# Changing an antibody Fv against an Xre type transcriptional regulator

Target sequence: MSRVKDDPSGNAVDVSTLKALSFQERLAIGLRRLKAERGLSNKDLAEQLGVSEAYMSQVTRAMRDVKLSTLDKMQREWNVIIEDLLRVTEDDLSRIEALKAHRGKKKAPETTS

Starting Fv: VH: QVQLVQSGAEVKKPGESVKVSCKASGYTFTEYFAHWVRQAPGQGLEWMGWINIEIGYIQYNEKFKGRVTITADKSTSTAYMELSSLRSEDTAVYYCARGKLALDYWGQGTTVTVSS VL: DIQMTQSPSSLSASVGDRVTITCKASQNVKSFLAWYQQKPGKAPKLLISSATSLQSGVPSRFSGSGSGTDFTLTISSLQPEDFATYFCQQSMSLPPTFGQGTKVEIK

Backbone model:
């Protein structure tokens, strides 16, 4: 019931939203969804992938570029289809907003009150 | 005081369906996943699926996909598992359990017997 | 699916014996392994999570070790209440899978 096969209007985000998301951001959103779906922490994902928790934190905040070979490893070690992991849908809107809020705080000057 | 109380034993014929309930108490129901695991007589344990109750996400073991339906009712703190198109090899004890990676509390089990 | 193979399938031991049960995974499961105890007619009971983490309320005579593909459950001094069947379970990959069990019997 979490797949998008039968209701494209209910699951698809519009093209302009997709074009505004980098692949780092799409990966971060997908990882946040995977964590929620499987009940996993960054520590769990990091151990499964064989990377540091700090690395995983950076990836889940879209602050790290990953190699294509890392995507292969994610697919193998997490038993996921990478295209599904990267696919952003309307179910991800709160994750998009949360990611933007975190990145906005890190980039925003202290002039906002 | 964590408790998972399952519905009583069922006797079914091949081709029928069975729905087992699992009433949770003593913890915040949505905080954990509900899992279903079965054990045929004299056999090991076989995972059937889970539900992330908070968000309604369900994962099935591919072996049972198409025959198993897992649901939860937040208002009654009750998880359900329905297995359809029953066969004699579905004769087993069906357990609900809570957890995410490890299953720290289990129901008492529900015996389902499928005989012609 | 990751196959979990336990050894031995059964063993006989006396009260006070040191008992060792092994679990071998067909693929690397890192530390995503749990151990369960099951007595006849009862549900399994979690003993150890994350390969080595003793569950609250479980006696300290139980310990887990290993990582990757080879794991061990040890009972340092077997007690009468420890005669049961023991299962390992991996949670690295879906579906989670269990070992076939090791029955510990009184000698």
């Amino acid at each position: 019931m979490s797949r998008v096969k039968d209701d494209p209007s209910g699951n698809a985000v519009d093209v302009s939203t997709l074009k505004a998301l980098s692949f780092q951001e799409r990966l971060a959103i997908g990882l946040r969804r995977l964590k929620a779906e499987r009940g996993l922490s960054n520590k769990d994902l990091a151990e499964q992938l064989g990377v540091s928790e700090a690395y995983m934190s950076q990836v889940t905040r879209a602050m790290r570029d990953v190699k294509l070979s890392t995507l292969d490893k994610m697919q193998r070690e997490w038993n996921v289809i990478i295209e599904d992991l990267l696919r952003v849908t309307e179910d991800d809107l709160s994750r998009i907003e949360a990611l933007k809020a975190h990145r906005g705080k890190k980039k925003a000057p202290e002039t906002t009150s | 005081q964590v408790q998972l109380v399952q519905s009583g034993a069922e006797v079914k014929k091949p081709g029928e369906s069975v729905k087992v309930s699992c009433k949770a108490s003593g913890y915040t129901f949505t905080e954990y996943f509900a899992h279903w695991v079965r054990q045929a007589p004299g056999q090991g344990l076989e995972w059937m699926g889970w539900i992330n109750i908070e968000i309604g996400y369900i994962q099935y073991n591919e072996k049972f996909k198409g025959r198993v339906t897992i649901t939860a009712d937040k208002s009654t703190s009750t998880a359900y598992m329905e297995l359809s198109s029953l066969r004699s090899e579905d004769t087993a004890v069906y357990y609900c359990a809570r957890g995410k990676l490890a299953l720290d509390y289990w129901g008492q089990g529900t015996t389902v017997t499928v005989s012609s | 699916d990751i196959q979990m193979t336990q050894s031995p399938s059964s063993l006989s031991a006396s009260v006070g014996d040191r008992v060792t049960i092994t679990c071998k995974a067909s693929q690397n499961v890192k530390s995503f392994l749990a151990w369960y105890q099951q007595k006849p007619g009862k549900a399994p009971k979690l003993l150890i999570s994350s390969a080595t983490s003793l569950q609250s309320g479980v006696p300290s005579r139980f310990s887990g070790s290993g990582s990757g593909t080879d794991f061990t459950l040890t009972i340092s001094s077997l007690q009468p209440e420890d005669f049961a069947t023991y299962f390992c379970q991996q949670s690295m990959s879906l579906p989670p899978t269990f070992g076939q069990g090791t029955k510990v019997e009184i000698k």

The target is an Xre type transcriptional regulator from the Rhizobium/Agrobacterium group. Nothing here is measured: every structure and outcome is a computational prediction. Binder residues are labelled heavy or light, and numbering runs sequentially along each chain instead of following an antibody scheme.

The site is largely helical. The heavy chain covers target A36, E37 and R38 and the following loop residues, G39 and L40. Heavy F33, W50 and Y57 supply aromatic surfaces there, while heavy N52 hydrogen-bonds to the backbone of target A36. The light chain meets a polar, acidic patch formed by target D44, E47 and Q48, with target E77, W78 and N79 nearby.

Each mutant is built on, and compared with, the reference: the best design so far, initially the starting Fv.

## Light L94G

Checked in silico, light L94G looks like a downgrade. In the reference, this CDR-L3 leucine only grazes target R38 and N79, yet with glycine the Fv cannot be placed reliably on the target.

Since so little direct contact is at stake, the cost may lie in the loop itself, as glycine allows a backbone many more shapes. The leucine stays.

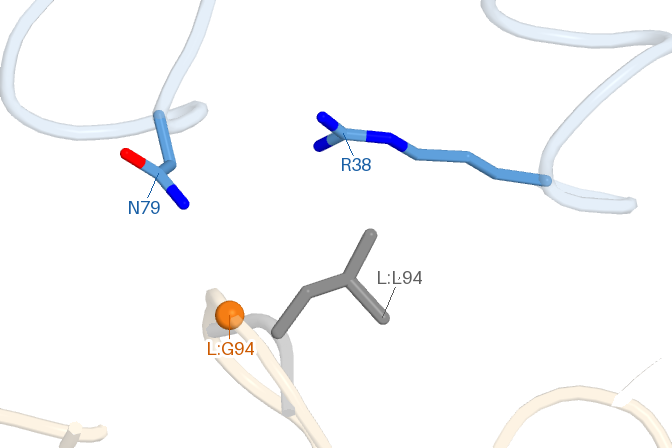
Light L94G beside target R38 and N79, with the old side chain in gray, the new residue in orange and the target's residues in blue. Dashes in these pictures mark polar contacts in a single prediction; the text counts only contacts that most of the models share.

## Light L94R

After light L94R, the Fv is predicted to hold the target far more loosely than the reference does. The leucine's faint contact with target R38 and N79 gives way to a complex too uncertain to interpret.

A long, positive side chain near target R38, itself positive, could cause both repulsion and crowding. The change is dropped.

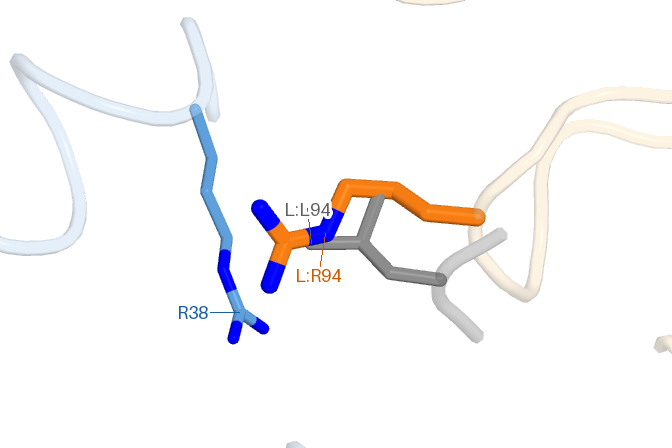
Light L94R beside target R38.

## Light K30T

With light K30T in place, the Fv is expected to bind much more weakly. The CDR-L1 lysine rests against target E47 and Q48, whereas the threonine mutant has no dependable binding arrangement.

Threonine is short and neutral, so it probably gives up both reach and attraction to this acidic patch. The starting Fv remains the reference.

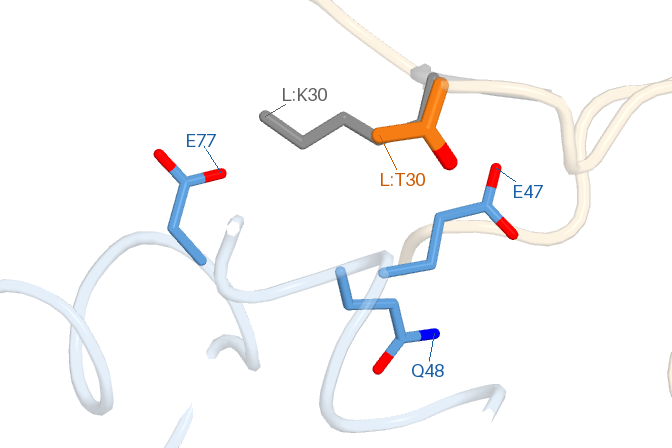
Light K30T, overlaid on the reference's pose, with target E47, Q48 and E77.

## Light M92Y

Predicted affinity after light M92Y is improved. The CDR-L3 methionine lies against target Q48; tyrosine keeps that contact and adds a hydrogen bond to target E77.

The ring offers a packing surface and carries a hydroxyl that can donate to a carboxylate, which methionine cannot do. That combination likely explains the gain, and this mutant becomes the reference.

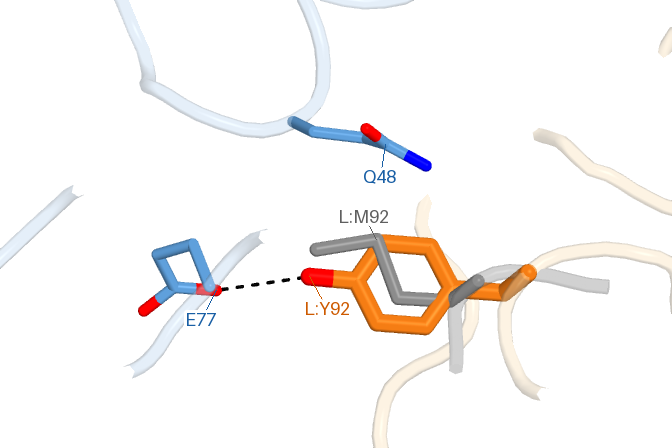
Light M92Y with target Q48 and E77.

## Light S93N

Computed against the reference, light S93N is strongly negative for binding. The CDR-L3 serine has no consistent contact with the target, and the asparagine mutant yields no trustworthy complex.

The contacts do not explain this result. The reference keeps its serine.

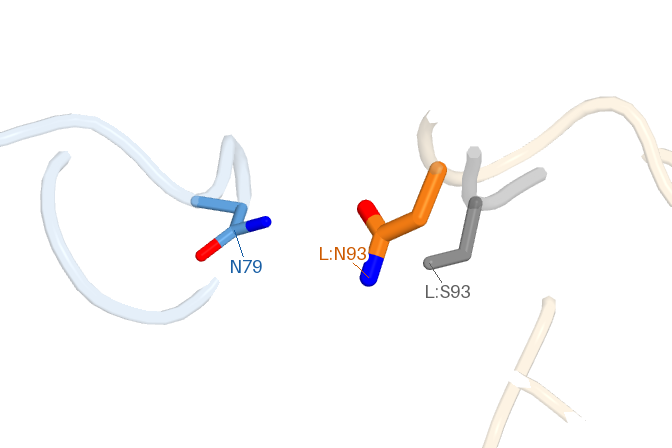
Light S93N near target N79.

## Heavy I55V and light F32Y

For heavy I55V together with light F32Y, modelled binding worsens sharply. In the reference, heavy I55 in CDR-H2 touches target A36, and light F32 in CDR-L1 lies across target D44, E47 and Q48. The mutant's position on the target is uncertain.

Valine may fall short of target A36, or the added tyrosine hydroxyl may crowd the helix. The effects cannot be separated, and neither change is kept.

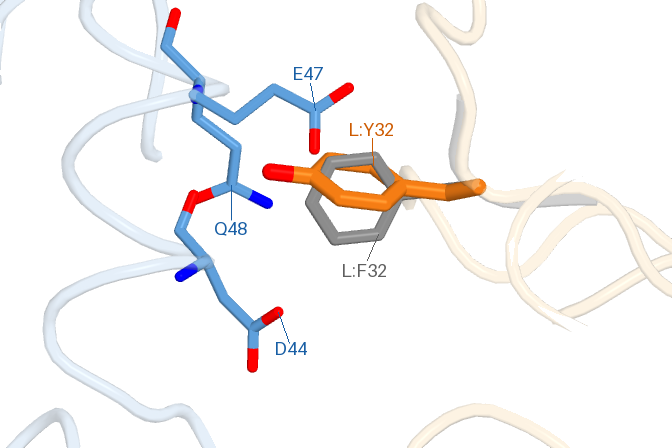
Light F32Y, overlaid on the reference's pose, with target D44, E47 and Q48.

## Heavy L101V

In silico, heavy L101V looks like a major downgrade. This CDR-H3 leucine makes a hydrophobic contact with target L40, and with valine no convincing arrangement emerges.

Valine is also hydrophobic, but it is shorter and branches next to the backbone. Reach or shape may therefore matter more here than hydrophobicity alone. The reference stands.

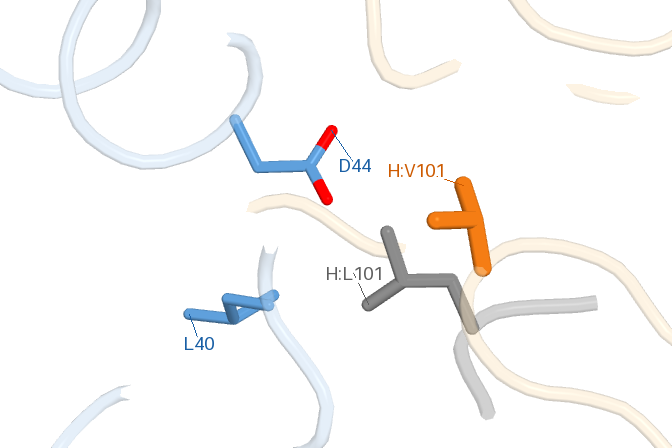
Heavy L101V with target L40 and D44.

## Light L94P

After light L94P, the Fv is predicted to grip the target more tightly than the reference does. The leucine has no stable target contact in this reference, while proline settles against target R38.

Other contacts shift too. Heavy W50 gains a hydrogen bond to the backbone of target E37, light K30 forms a salt bridge with target E77, and the backbone of light Y92 hydrogen-bonds to target Q48. Heavy L101 loses its packing against target L40.

Proline restricts the backbone and may hold CDR-L3 in a useful shape without putting charge beside target R38. That reading also fits the losses with flexible glycine and positive arginine. The new reference carries light M92Y and L94P.

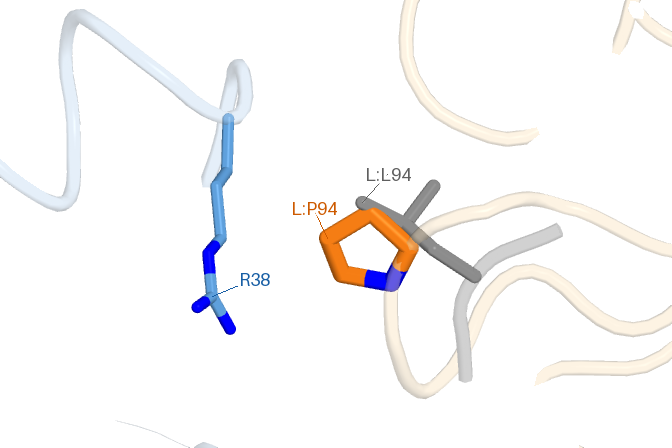
Light L94P beside target R38.

## Heavy F33R and heavy I55P

Once heavy F33R and heavy I55P are introduced, the Fv is expected to bind far more loosely. Heavy F33 in CDR-H1 spans target E37, R38 and G39 in the reference, and heavy I55 meets target A36. The mutant cannot be positioned with confidence.

Arginine replaces a flat ring with positive charge near target R38, while proline could distort CDR-H2. Either or both may be responsible, and the pair is discarded.

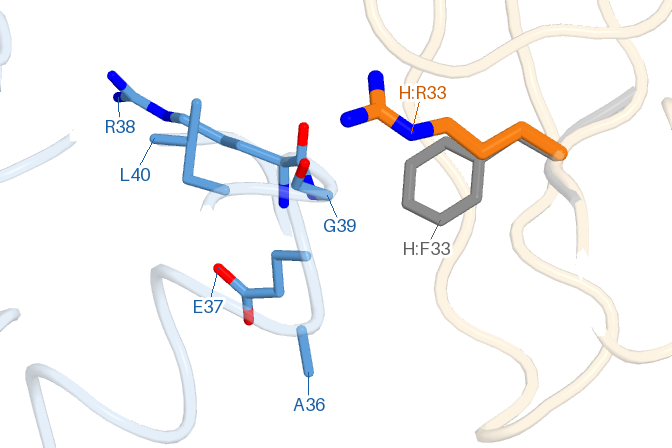
Heavy F33R, overlaid on the reference's pose, with target A36, E37, R38, G39 and L40.

## Heavy L101K and light S93N

Computed affinity after heavy L101K and light S93N is improved. Heavy L101 only brushes target L40 and D44 in the reference; lysine packs against both and forms a salt bridge with D44. Its long hydrocarbon stem and charged tip seem well matched to a hydrophobic residue beside an acid.

Light S93 just reaches target N79. Asparagine, whose amide can both donate and accept, hydrogen-bonds to target R38 and the backbone of target E77, and rests against target W78.

Recall that light S93N alone was strongly unfavorable. It now has light P94 and heavy K101 as company, so its effect may depend on its surroundings, but this comparison cannot credit either new change separately. Both join the reference.

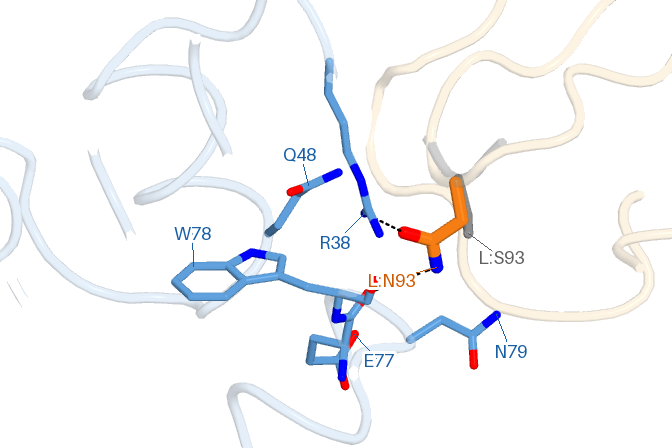
Light S93N with target R38, Q48, E77, W78 and N79.

## Light S31A

Computed against the reference, light S31A is about flat for binding. The CDR-L1 serine hydrogen-bonds to target E47 through its backbone and side chain, whereas alanine hardly meets that residue. Packing also disappears between light K30 and target E47, and between light N93 and target W78.

These losses do not explain the level outcome, although hydrogen bonds can be worth little when water readily replaces them. With no clear gain, the serine stays.

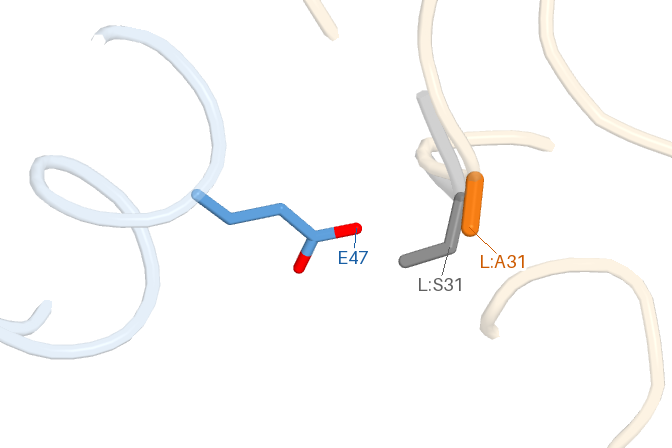
Light S31A beside target E47.

## Light Y92R

For light Y92R, predicted binding worsens greatly. Arginine still lies against target Q48, and it forms a salt bridge with target E77 and a hydrogen bond to that residue's backbone. However, the tyrosine's hydrogen bonds with target Q48 are gone.

Light K30 also loses its salt bridge with target E77, and light N93 loses its hydrogen bonds to target R38 and E77. Arginine may be competing with its neighbours for the same acid, so an attractive new contact comes at the expense of a network. The tyrosine is retained.

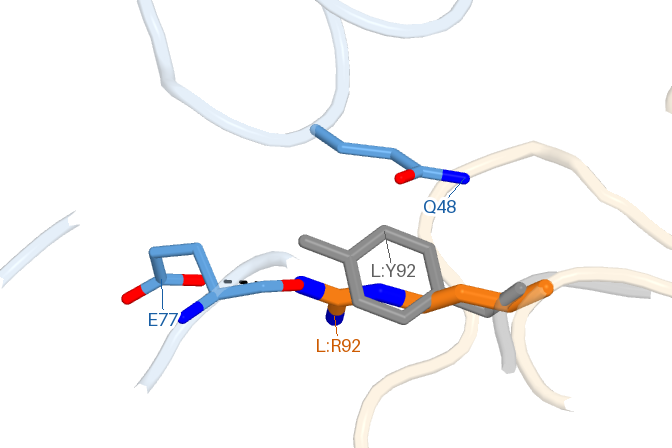
Light Y92R with target Q48 and E77.

## Heavy F33L and light Y92D

Checked computationally, heavy F33L with light Y92D looks like a severe downgrade. In the reference, heavy F33 covers target E37, R38 and G39, and light Y92 links target Q48 and E77. No reliable complex emerges without these rings.

Aspartate may be repelled by target E77, and leucine may cover less surface than phenylalanine. Their shares of the loss are unknown, and neither is carried forward.

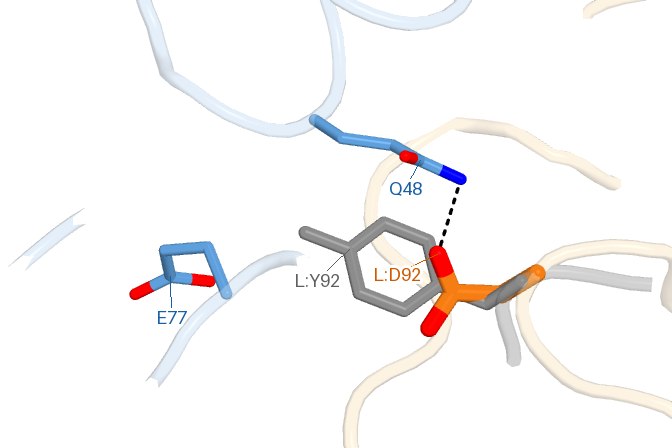
Light Y92D with target Q48 and E77.

## Light Y92S and light N93Y

After light Y92S and light N93Y, the modelled hold on the target is much looser than the reference's. Serine keeps only the hydrogen bond from its own backbone to target Q48. The new tyrosine leans on target N79, giving up the asparagine's contacts with target R38, E77 and W78.

Light K30 gains packing against target Q48, without rescuing the mutant. A ring one position along the loop appears to be no substitute for the original pair, so the reference is unchanged.

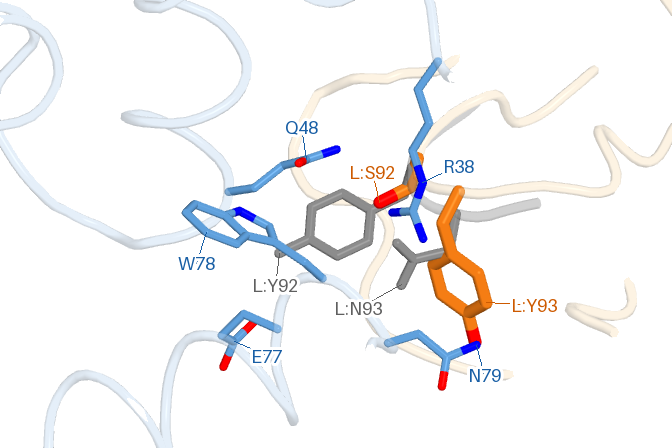
Light Y92S and N93Y with target R38, Q48, E77, W78 and N79.

## Heavy K101Y

With heavy K101Y in place, the Fv is predicted to bind more loosely. Tyrosine still contacts target L40 and D44, but a hydrogen bond replaces the salt bridge to D44. Light N93 also loses its hydrogen bond to target R38 and its packing against target W78.

Since local packing survives, the lysine's charge probably contributes, though the light chain's losses may matter too. The lysine stays.

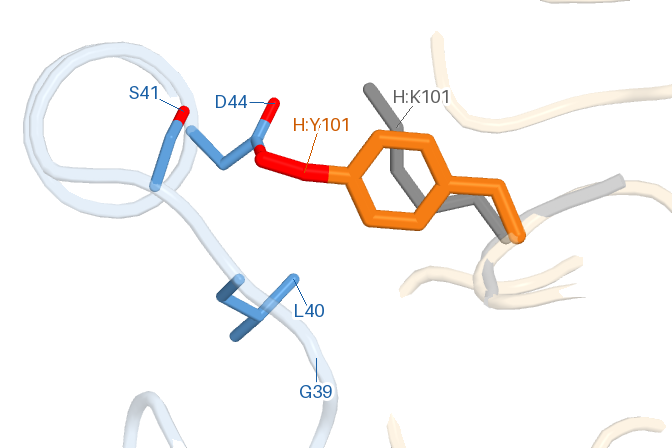
Heavy K101Y with target G39, L40, S41 and D44.

## The final design and what the target wants

The best design is the last reference: VH: QVQLVQSGAEVKKPGESVKVSCKASGYTFTEYFAHWVRQAPGQGLEWMGWINIEIGYIQYNEKFKGRVTITADKSTSTAYMELSSLRSEDTAVYYCARGKKALDYWGQGTTVTVSS VL: DIQMTQSPSSLSASVGDRVTITCKASQNVKSFLAWYQQKPGKAPKLLISSATSLQSGVPSRFSGSGSGTDFTLTISSLQPEDFATYFCQQSYNPPPTFGQGTKVEIK

It carries heavy L101K and light M92Y, S93N and L94P. It is predicted to bind far better than the starting Fv, and its interface is modelled with confidence.

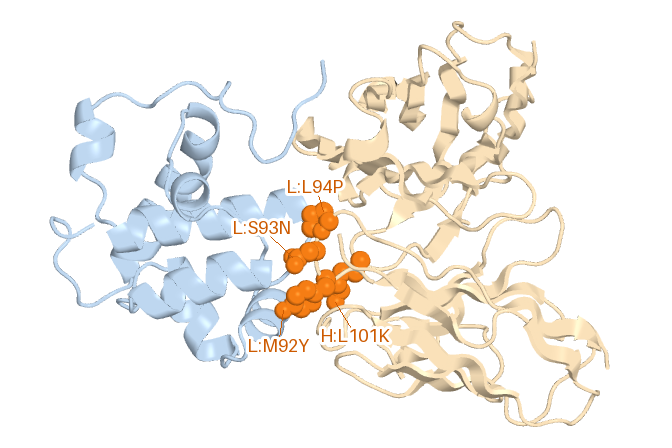
The whole final complex, with the target in pale blue, the binder in pale orange and the side chains that differ from the start as orange spheres.

The predictions favor a heavy chain that covers target A36 through G39 with aromatic heavy F33, W50 and Y57, supported by heavy N52, I55 and K100. None of these is changed alone, so their roles are inferred mainly from contacts. At heavy 101, the preference is for a long, positive side chain that reaches both target L40 and D44.

On the light chain, the favored design sets light K30 against target E47 and E77 and lays light F32 across the acidic helix. In CDR-L3, it uses light Y92 to link target Q48 and E77, and rigid light P94 to meet target R38. The amide of light N93 fits in the presence of light P94 and heavy K101. Light 31 tolerates either serine or alanine.

The predictions disfavor threonine at light 30, valine or tyrosine at heavy 101, glycine or arginine at light 94, and every tested mutant that replaces light Y92. Positive charge appears to suit this acidic surface where it preserves the neighbouring packing and hydrogen bonds.